# Varying a minibinder against a DUF5615 domain-containing protein

The site on this bacterial DUF5615 domain-containing protein posed a problem of mixed chemistry. Its largely helical surface placed leucine, valine and tyrosine among acidic and basic side chains. Covering nonpolar groups is generally favorable, but taking water away from their charged neighbors is costly unless new partners replace it.

Target sequence: MKLLLDQNISRKLVKKLQNLFPETNHVYLLGLQIASDEEVWNYARNNNFIIVTQDSDFYERSLVYGYQVKIIWLRTGNTTTQNIEQILIKHHKDILMLEKDETLGCLQIY

Starting binder, 87 residues: SFPEALAFFITYNYLKGEITESEAEKMLLVLGPEYLRNFENFMRNIAGLSKEEQAEIVGRVLEKEKDFRENKEEYVREFYRVLRRVR

Here is the predicted structure of the unmutated complex.
């Protein structure tokens, strides 16, 4: 499973997530930090990334364009990088199900 | 791409009540069967939302498309060209 961390999520998570999500990357590390949502979406689709985001924009995009790109929507509010790490680790099985099940487009985590 | 964004513009106009469902389906089929299939999937995915909420989501996604924002007159022109073919 490959996670693509959106702009508002700390780059520090890339290394911290390597054990469970070994190909995890970040939009900043890929030079996509000023890219549009469309460009990030297309990159994720072409490279088989699951987008991890804190806002509704990619979820709304998945409703319109379909589940070509899977979305993890962190609805936790203001929180720490450590809490985001623990949340993603805790939901590892749910993320695997999201990836495998074509009827699922978005995992919303509160 | 232009056909994909035009398909969402057609869907938007249906959700706003500017065209009928039959007109939208015929127009989407003019663009290609995949666009009609995508419309059917979208409508199923959002069936729990009001038409107003559905239109707002499509509108927000369209306004984030650079080509749509910068070439709205071309999308409007092509929308009416396709509409005339199905009316």
């Amino acid at each position: 499973m490959k996670l693509l961390l959106d702009q508002n999520i700390s780059r520090k998570l890339v290394k911290k997530l390597q054990n469970l999500f070994p190909e995890t990357n970040h939009v900043y590390l890929l030079g996509l930090q000023i890219a549009s949502d469309e460009e990030v979406w297309n990159y994720a689709r072409n490279n088989n990334f699951i987008i991890v985001t804190q806002d509704s924009d990619f979820y709304e995009r998945s409703l319109v364009y379909g589940y070509q790109v899977k979305i993890i929507w962190l609805r936790t509010g203001n929180t720490t990088t450590q809490n985001i790490e623990q949340i993603l680790i805790k939901h590892h099985k749910d993320i695997l199900m999201l990836e495998k099940d074509e009827t699922l487009g978005c995992l919303q985590i509160y | 791409s232009f056909p994909e964004a035009l398909a969402f513009f057609i869907t938007y106009n249906y959700l706003k009540g500017e065209i009928t469902e039959s007109e939208a389906e015929k127009m989407l089929l003019v663009l290609g069967p995949e666009y009609l299939r995508n419309f059917e999937n979208f409508m199923r995915n959002i069936a729990g939302l009001s038409k107003e909420e559905q239109a707002e989501i499509v509108g927000r996604v369209l306004e984030k498309e650079k080509d749509f924002r910068e070439n709205k007159e071309e999308y409007v022109r092509e929308f009416y060209r396709v509409l005339r073919r199905v009316r």

All structures and outcomes described here were predicted by computer, and none was checked by experiment. Each round made changes to the binder, beginning from the best design so far.

## Round 1: phenylalanine 42 to aspartate, isoleucine 57 to methionine, arginine 60 to tyrosine

What these changes in helices 3 and 4 produced was weaker predicted binding. Neither the starting design nor the variant could be placed reliably on the target, so contacts offered no explanation.

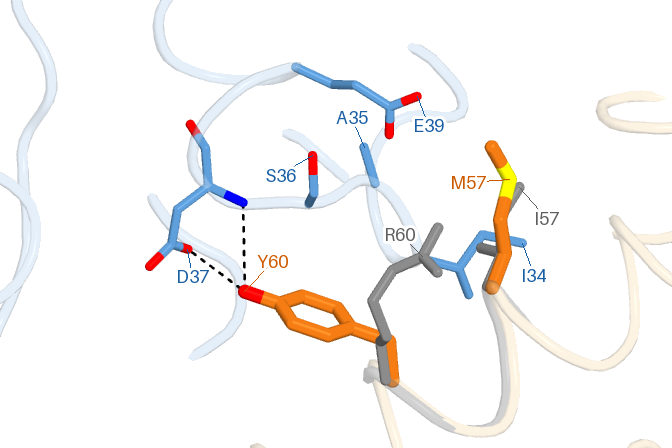
Arginine 60 to tyrosine and isoleucine 57 to methionine near target Ile34, Ser36 and Asp37, with the old binder overlaid on the new pose (old side chains gray, new ones orange, target residues blue). Dashes in these pictures mark polar contacts in a single prediction; the discussion ignores those that don't recur across predictions.

## Round 2: phenylalanine 42 to glutamate, asparagine 45 to phenylalanine, arginine 60 to aspartate

For the binder carrying these changes, predicted association was disfavored relative to the starting design. Helices 3 and 4 each gained an acid, but the binding geometry remained uncertain.

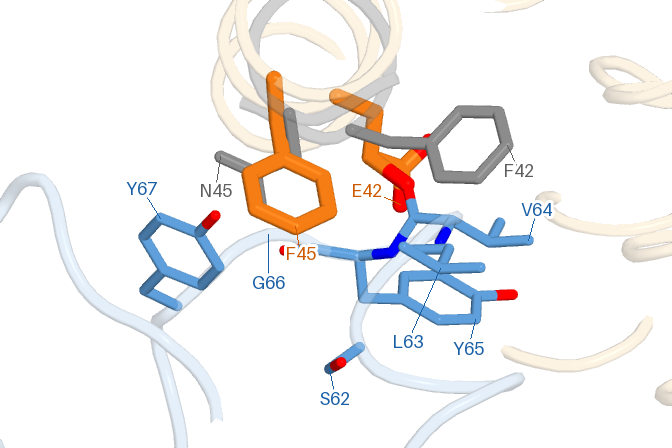
Asparagine 45 to phenylalanine and phenylalanine 42 to glutamate near target Leu63, Val64 and Tyr67, with the old binder overlaid on the new pose.

## Round 3: phenylalanine 8 to glutamate

Our model estimated that this change left binding about the same. Exchanging a ring for a charge in helix 1 gave no dependable pose, and the starting design was kept.

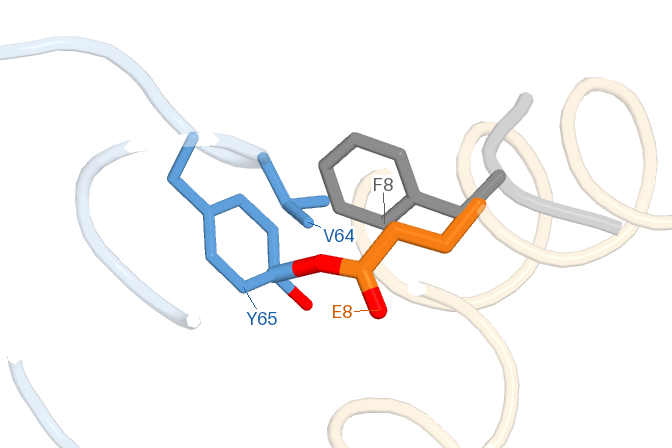
Phenylalanine 8 to glutamate near target Val64 and Tyr65.

## Round 4: phenylalanine 8 to tyrosine, isoleucine 57 to asparagine, valine 61 to glutamate

Given these changes, the variant was expected to fall short of the starting design in binding. All three added polarity, but without a settled pose none could be singled out.

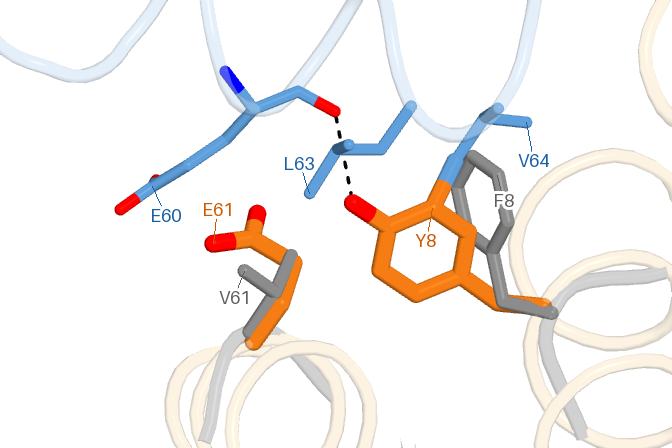
Valine 61 to glutamate and phenylalanine 8 to tyrosine with target Glu60, Leu63 and Val64, the old binder overlaid on the new pose.

## Round 5: phenylalanine 42 to asparagine, asparagine 45 to glutamate, lysine 64 to arginine

With these changes, the binder was predicted to bind worse. Helix 3 lost an aromatic ring and gained an acid, while helix 4 kept its charge. Contacts remained unresolved.

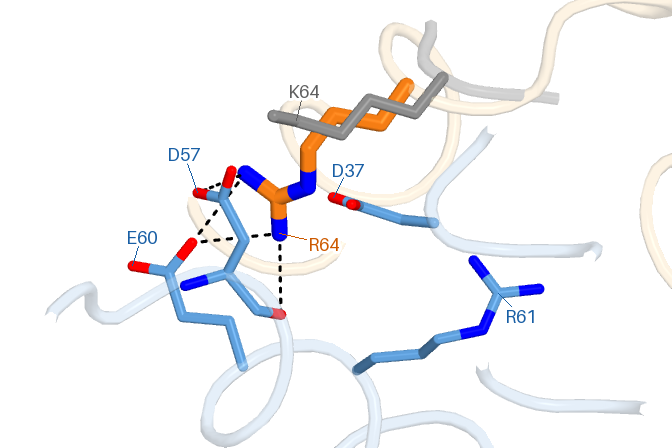
Lysine 64 to arginine near target Asp37, Asp57, Glu60 and Arg61.

## Round 6: valine 61 to tyrosine

What this single change produced was weaker computed binding. Helix 4 apparently tolerated a small branched side chain here better than a large ring, although no trustworthy pose showed why.

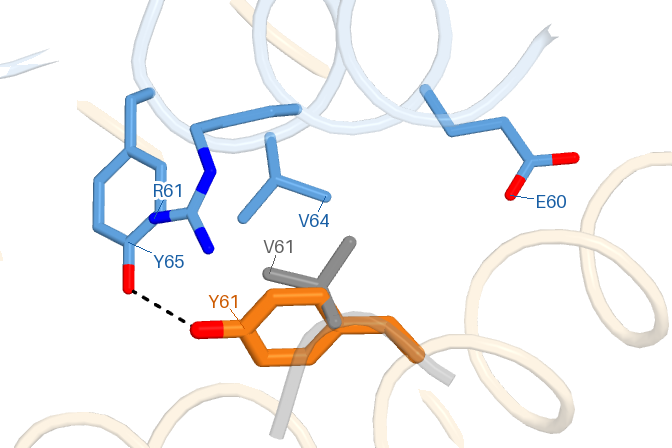
Valine 61 to tyrosine near target Glu60, Arg61, Val64 and Tyr65.

## Round 7: phenylalanine 8 to histidine, isoleucine 57 to tyrosine, lysine 64 to glycine

For this variant, modelled association was less favorable than for the starting design. Flexible glycine may have loosened helix 4, but it was not tried alone, and the placement was still doubtful.

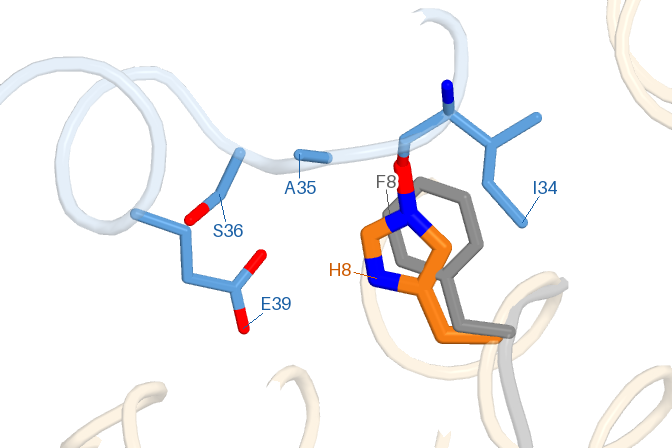
Phenylalanine 8 to histidine near target Ile34, Ser36 and Glu39, with the old binder overlaid on the new pose.

## Round 8: phenylalanine 8 to tyrosine, arginine 60 to alanine, glutamate 65 to asparagine

Our model estimated that these changes diminished binding. Helix 1 gained a hydroxyl, and helix 4 and the following loop each lost a charge, with no reliable contacts to interpret.

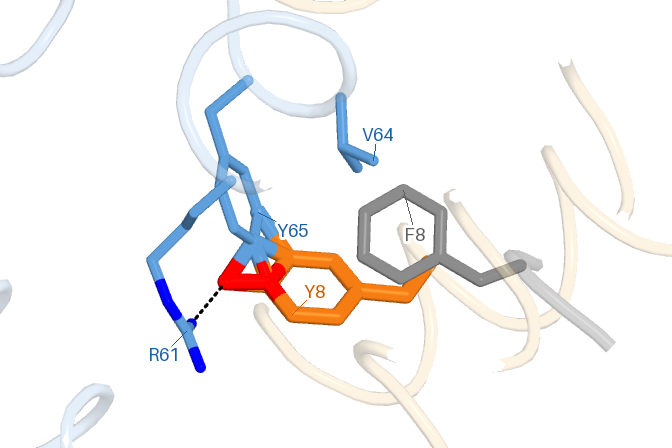
Phenylalanine 8 to tyrosine near target Arg61, Val64 and Tyr65.

## Round 9: phenylalanine 8 to tyrosine, isoleucine 46 to glutamine, glutamate 65 to arginine

Given this combination, the variant was expected to trail the starting design in binding. It put an amide in helix 3 and reversed a loop charge, but its position on the target stayed undefined.

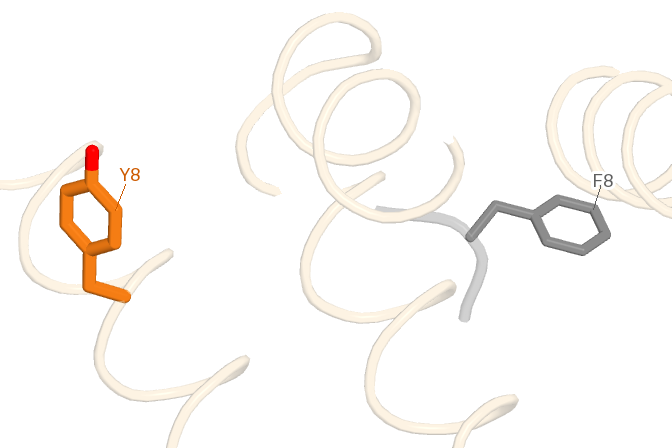
Phenylalanine 8 to tyrosine, with the old binder overlaid on the new pose and no target residue near enough to draw.

## Round 10: glutamate 4 to arginine, phenylalanine 8 to glycine, valine 58 to alanine

With these changes, the binder was predicted to bind much as before. Reversing a charge in helix 1 and trimming two nonpolar residues left the pose uncertain. The starting sequence remained the best design so far.

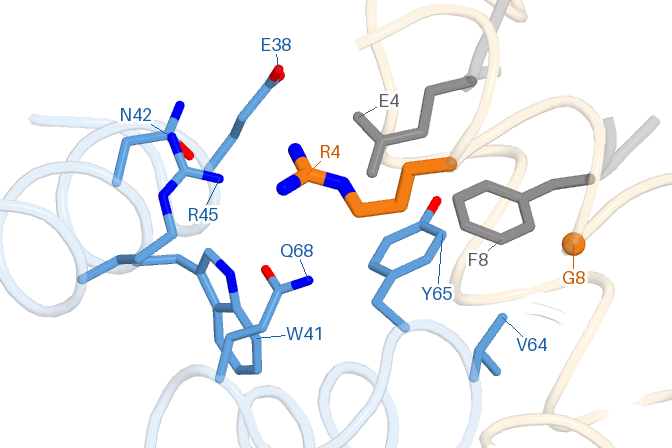
Glutamate 4 to arginine and phenylalanine 8 to glycine near target Glu38, Arg45, Val64 and Tyr65.

## Round 11: isoleucine 46 to threonine

What this change in helix 3 produced was tighter predicted binding, and it was carried forward. A credible pose now emerged, with binder Thr46 resting against target Leu63.

Threonine retains the branching of isoleucine but is smaller and bears a hydroxyl, so it may have fitted more easily beside the leucine. The gain belonged to this change alone, although there was no reliable earlier geometry for comparison.

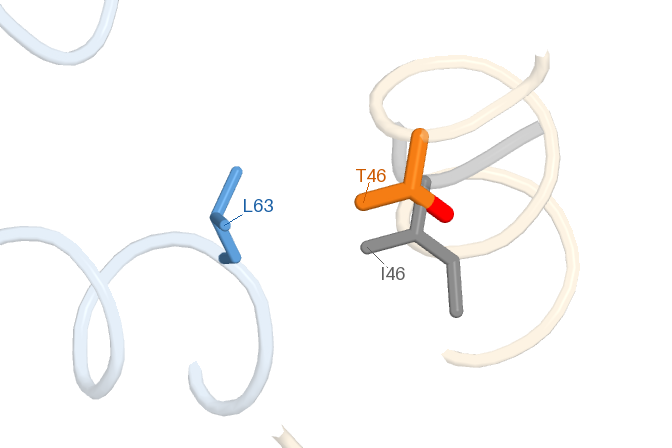
Isoleucine 46 to threonine beside target Leu63.

## Round 12: phenylalanine 42 to isoleucine, isoleucine 57 to glutamine, lysine 66 to alanine

For the binder carrying these changes, predicted association was strongly disfavored relative to the best design so far. Binder Phe42 had covered target Leu63 and Val64, and binder Ile57 had leaned on target Glu60 and Leu63. Binder Lys66, in helix 5, had only grazed target Glu38.

The variant lost its defined pose and was set aside. Reduced nonpolar coverage around target Leu63 was a plausible cause, but the three effects could not be separated.

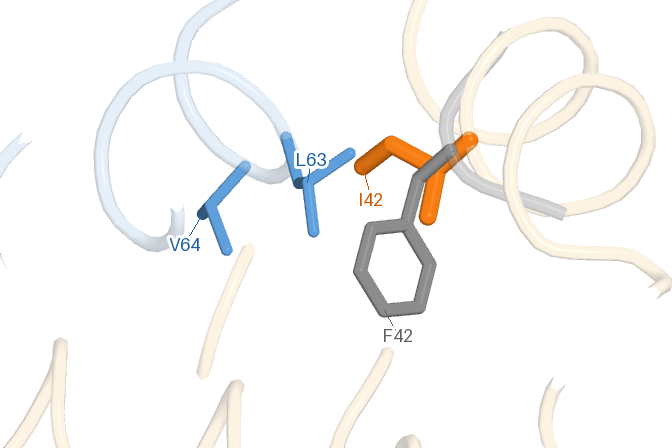
Phenylalanine 42 to isoleucine near target Leu63 and Val64, with the variant overlaid on the earlier pose.

## Round 13: phenylalanine 8 to glycine, asparagine 45 to leucine, lysine 66 to arginine

Our model estimated that these changes greatly boosted binding, and all three were carried forward. Binder Phe8 had lain against target Val64 and Tyr65, whereas Gly8 scarcely reached Val64. Binder position 45 traded a hydrogen bond to target Tyr67 for nonpolar contact with target Leu63. Binder Arg66, like the lysine, only brushed target Glu38.

Elsewhere, binder Glu4 gained a salt bridge to target Arg45, binder Asn38 a hydrogen bond to the backbone of target Tyr65, and binder Val61 contact with target Arg61. Binder Thr46 and Ile57 lost their packing against target Leu63. Removing the bulky ring may have let the binder settle differently, although no single change could be credited.

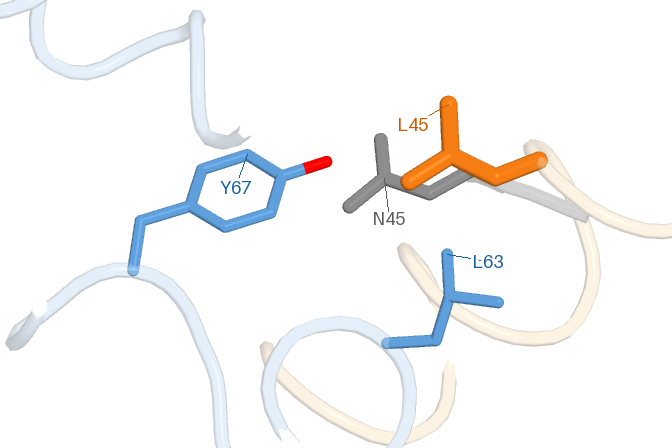
Asparagine 45 to leucine near target Leu63 and Tyr67.

## Round 14: phenylalanine 42 to tryptophan, isoleucine 57 to arginine, valine 58 to methionine

Given these changes, the variant was expected to fall far short of the best design so far in binding. Previously, binder Phe42 had covered target Leu63 and Val64, binder Ile57 had met target Glu60, and binder Val58 had lightly touched target Val64.

No convincing pose survived, and the variant was dropped. All three replacements were larger, so crowding may have outweighed any attraction between the new arginine and target Glu60.

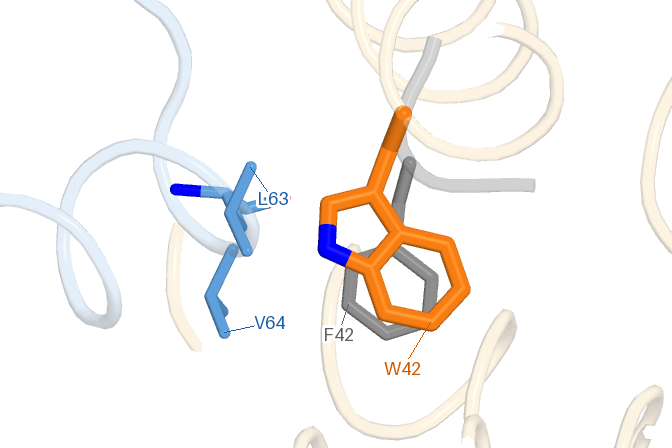
Phenylalanine 42 to tryptophan near target Leu63 and Val64.

## Round 15: glycine 8 to alanine, asparagine 38 to glutamine, leucine 45 to asparagine

With these changes, the binder was predicted to bind better, and it became the best design so far. Binder Ala8 made light contact with target Tyr65 as well as Val64. In helix 3, Gln38 lay against target Tyr65, replacing the hydrogen bond to its backbone. Restored Asn45 left target Leu63 to hydrogen-bond and pack with target Tyr67. Binder Thr46 regained target Leu63, while binder Glu65 stopped packing against target Glu38.

Alanine may have steadied helix 1 while staying small. Because opposite changes at binder position 45 had each accompanied a gain, neither leucine nor asparagine was shown to be superior.

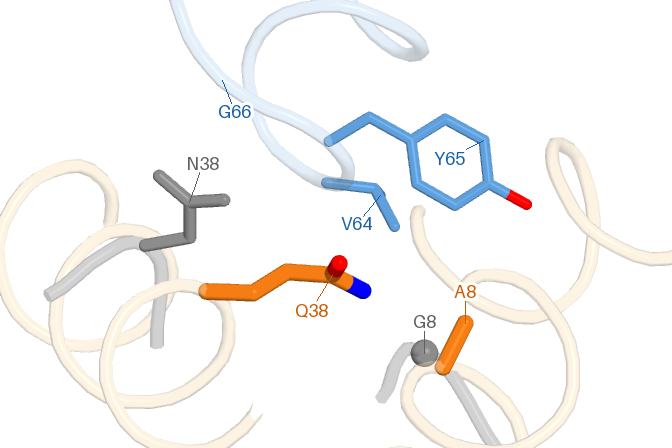
Asparagine 38 to glutamine and glycine 8 to alanine near target Val64, Tyr65 and Gly66.

## Round 16: valine 61 to tyrosine

What this change produced was far weaker predicted binding, and it was not kept. Binder Val61 had nestled among target Glu60, Arg61, Val64 and Tyr65, whereas the tyrosine variant could not be placed with confidence. The ring was probably too large for that space, consistent with round 6.

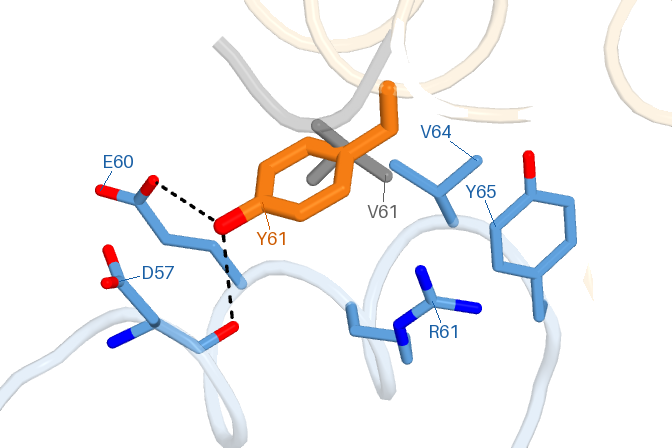
Valine 61 to tyrosine near target Asp57, Glu60, Arg61, Val64 and Tyr65.

## The resulting design and the target's preferences

The best design overall came from round 15, with a confidently modelled interface and far better predicted binding than the start. It differed from the starting binder by Ala8, Gln38, Thr46 and Arg66.

Final sequence: SFPEALAAFITYNYLKGEITESEAEKMLLVLGPEYLRQFENFMRNTAGLSKEEQAEIVGRVLEKERDFRENKEEYVREFYRVLRRVR

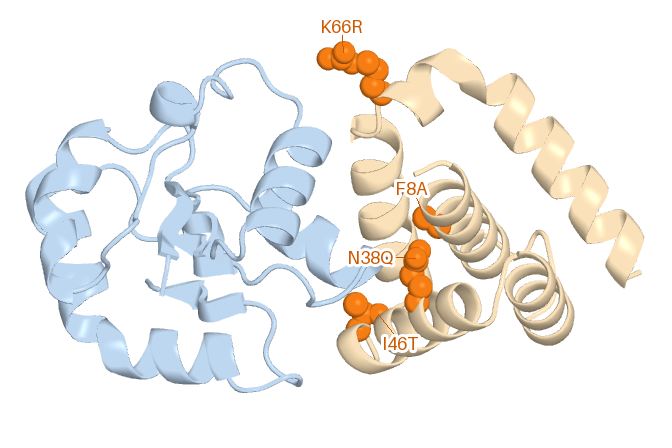
The final complex, with the target pale blue, the binder pale orange and side chains that differ from the start as orange spheres.

The predictions favored a closely fitted, largely nonpolar center: binder Phe42 and Thr46 against target Leu63, binder Ile57 against target Glu60, and compact binder Val61 beside target Val64 and Tyr65. Single changes supported Thr46 and Val61 directly. Support for a small residue at binder position 8, and for the amides Gln38 and Asn45 against the target's tyrosines, came only from combinations.

Around this center, the favored design paired opposite charges. Binder Glu4, Arg60, Lys64 and Glu65 formed salt bridges with target Arg45, Glu60, Asp57 and Arg61, respectively. Binder Glu65 also hydrogen-bonded to target Tyr65, although it lay near the like charge of target Glu38, which in turn bonded to the backbone of binder Ser1.

On the binder, the predictions disfavored tyrosine at position 61 and every combination that replaced Phe42, Ile57 or Arg60. They favored preserving the size and nonpolar surface of the central side chains, with complementary charges around them.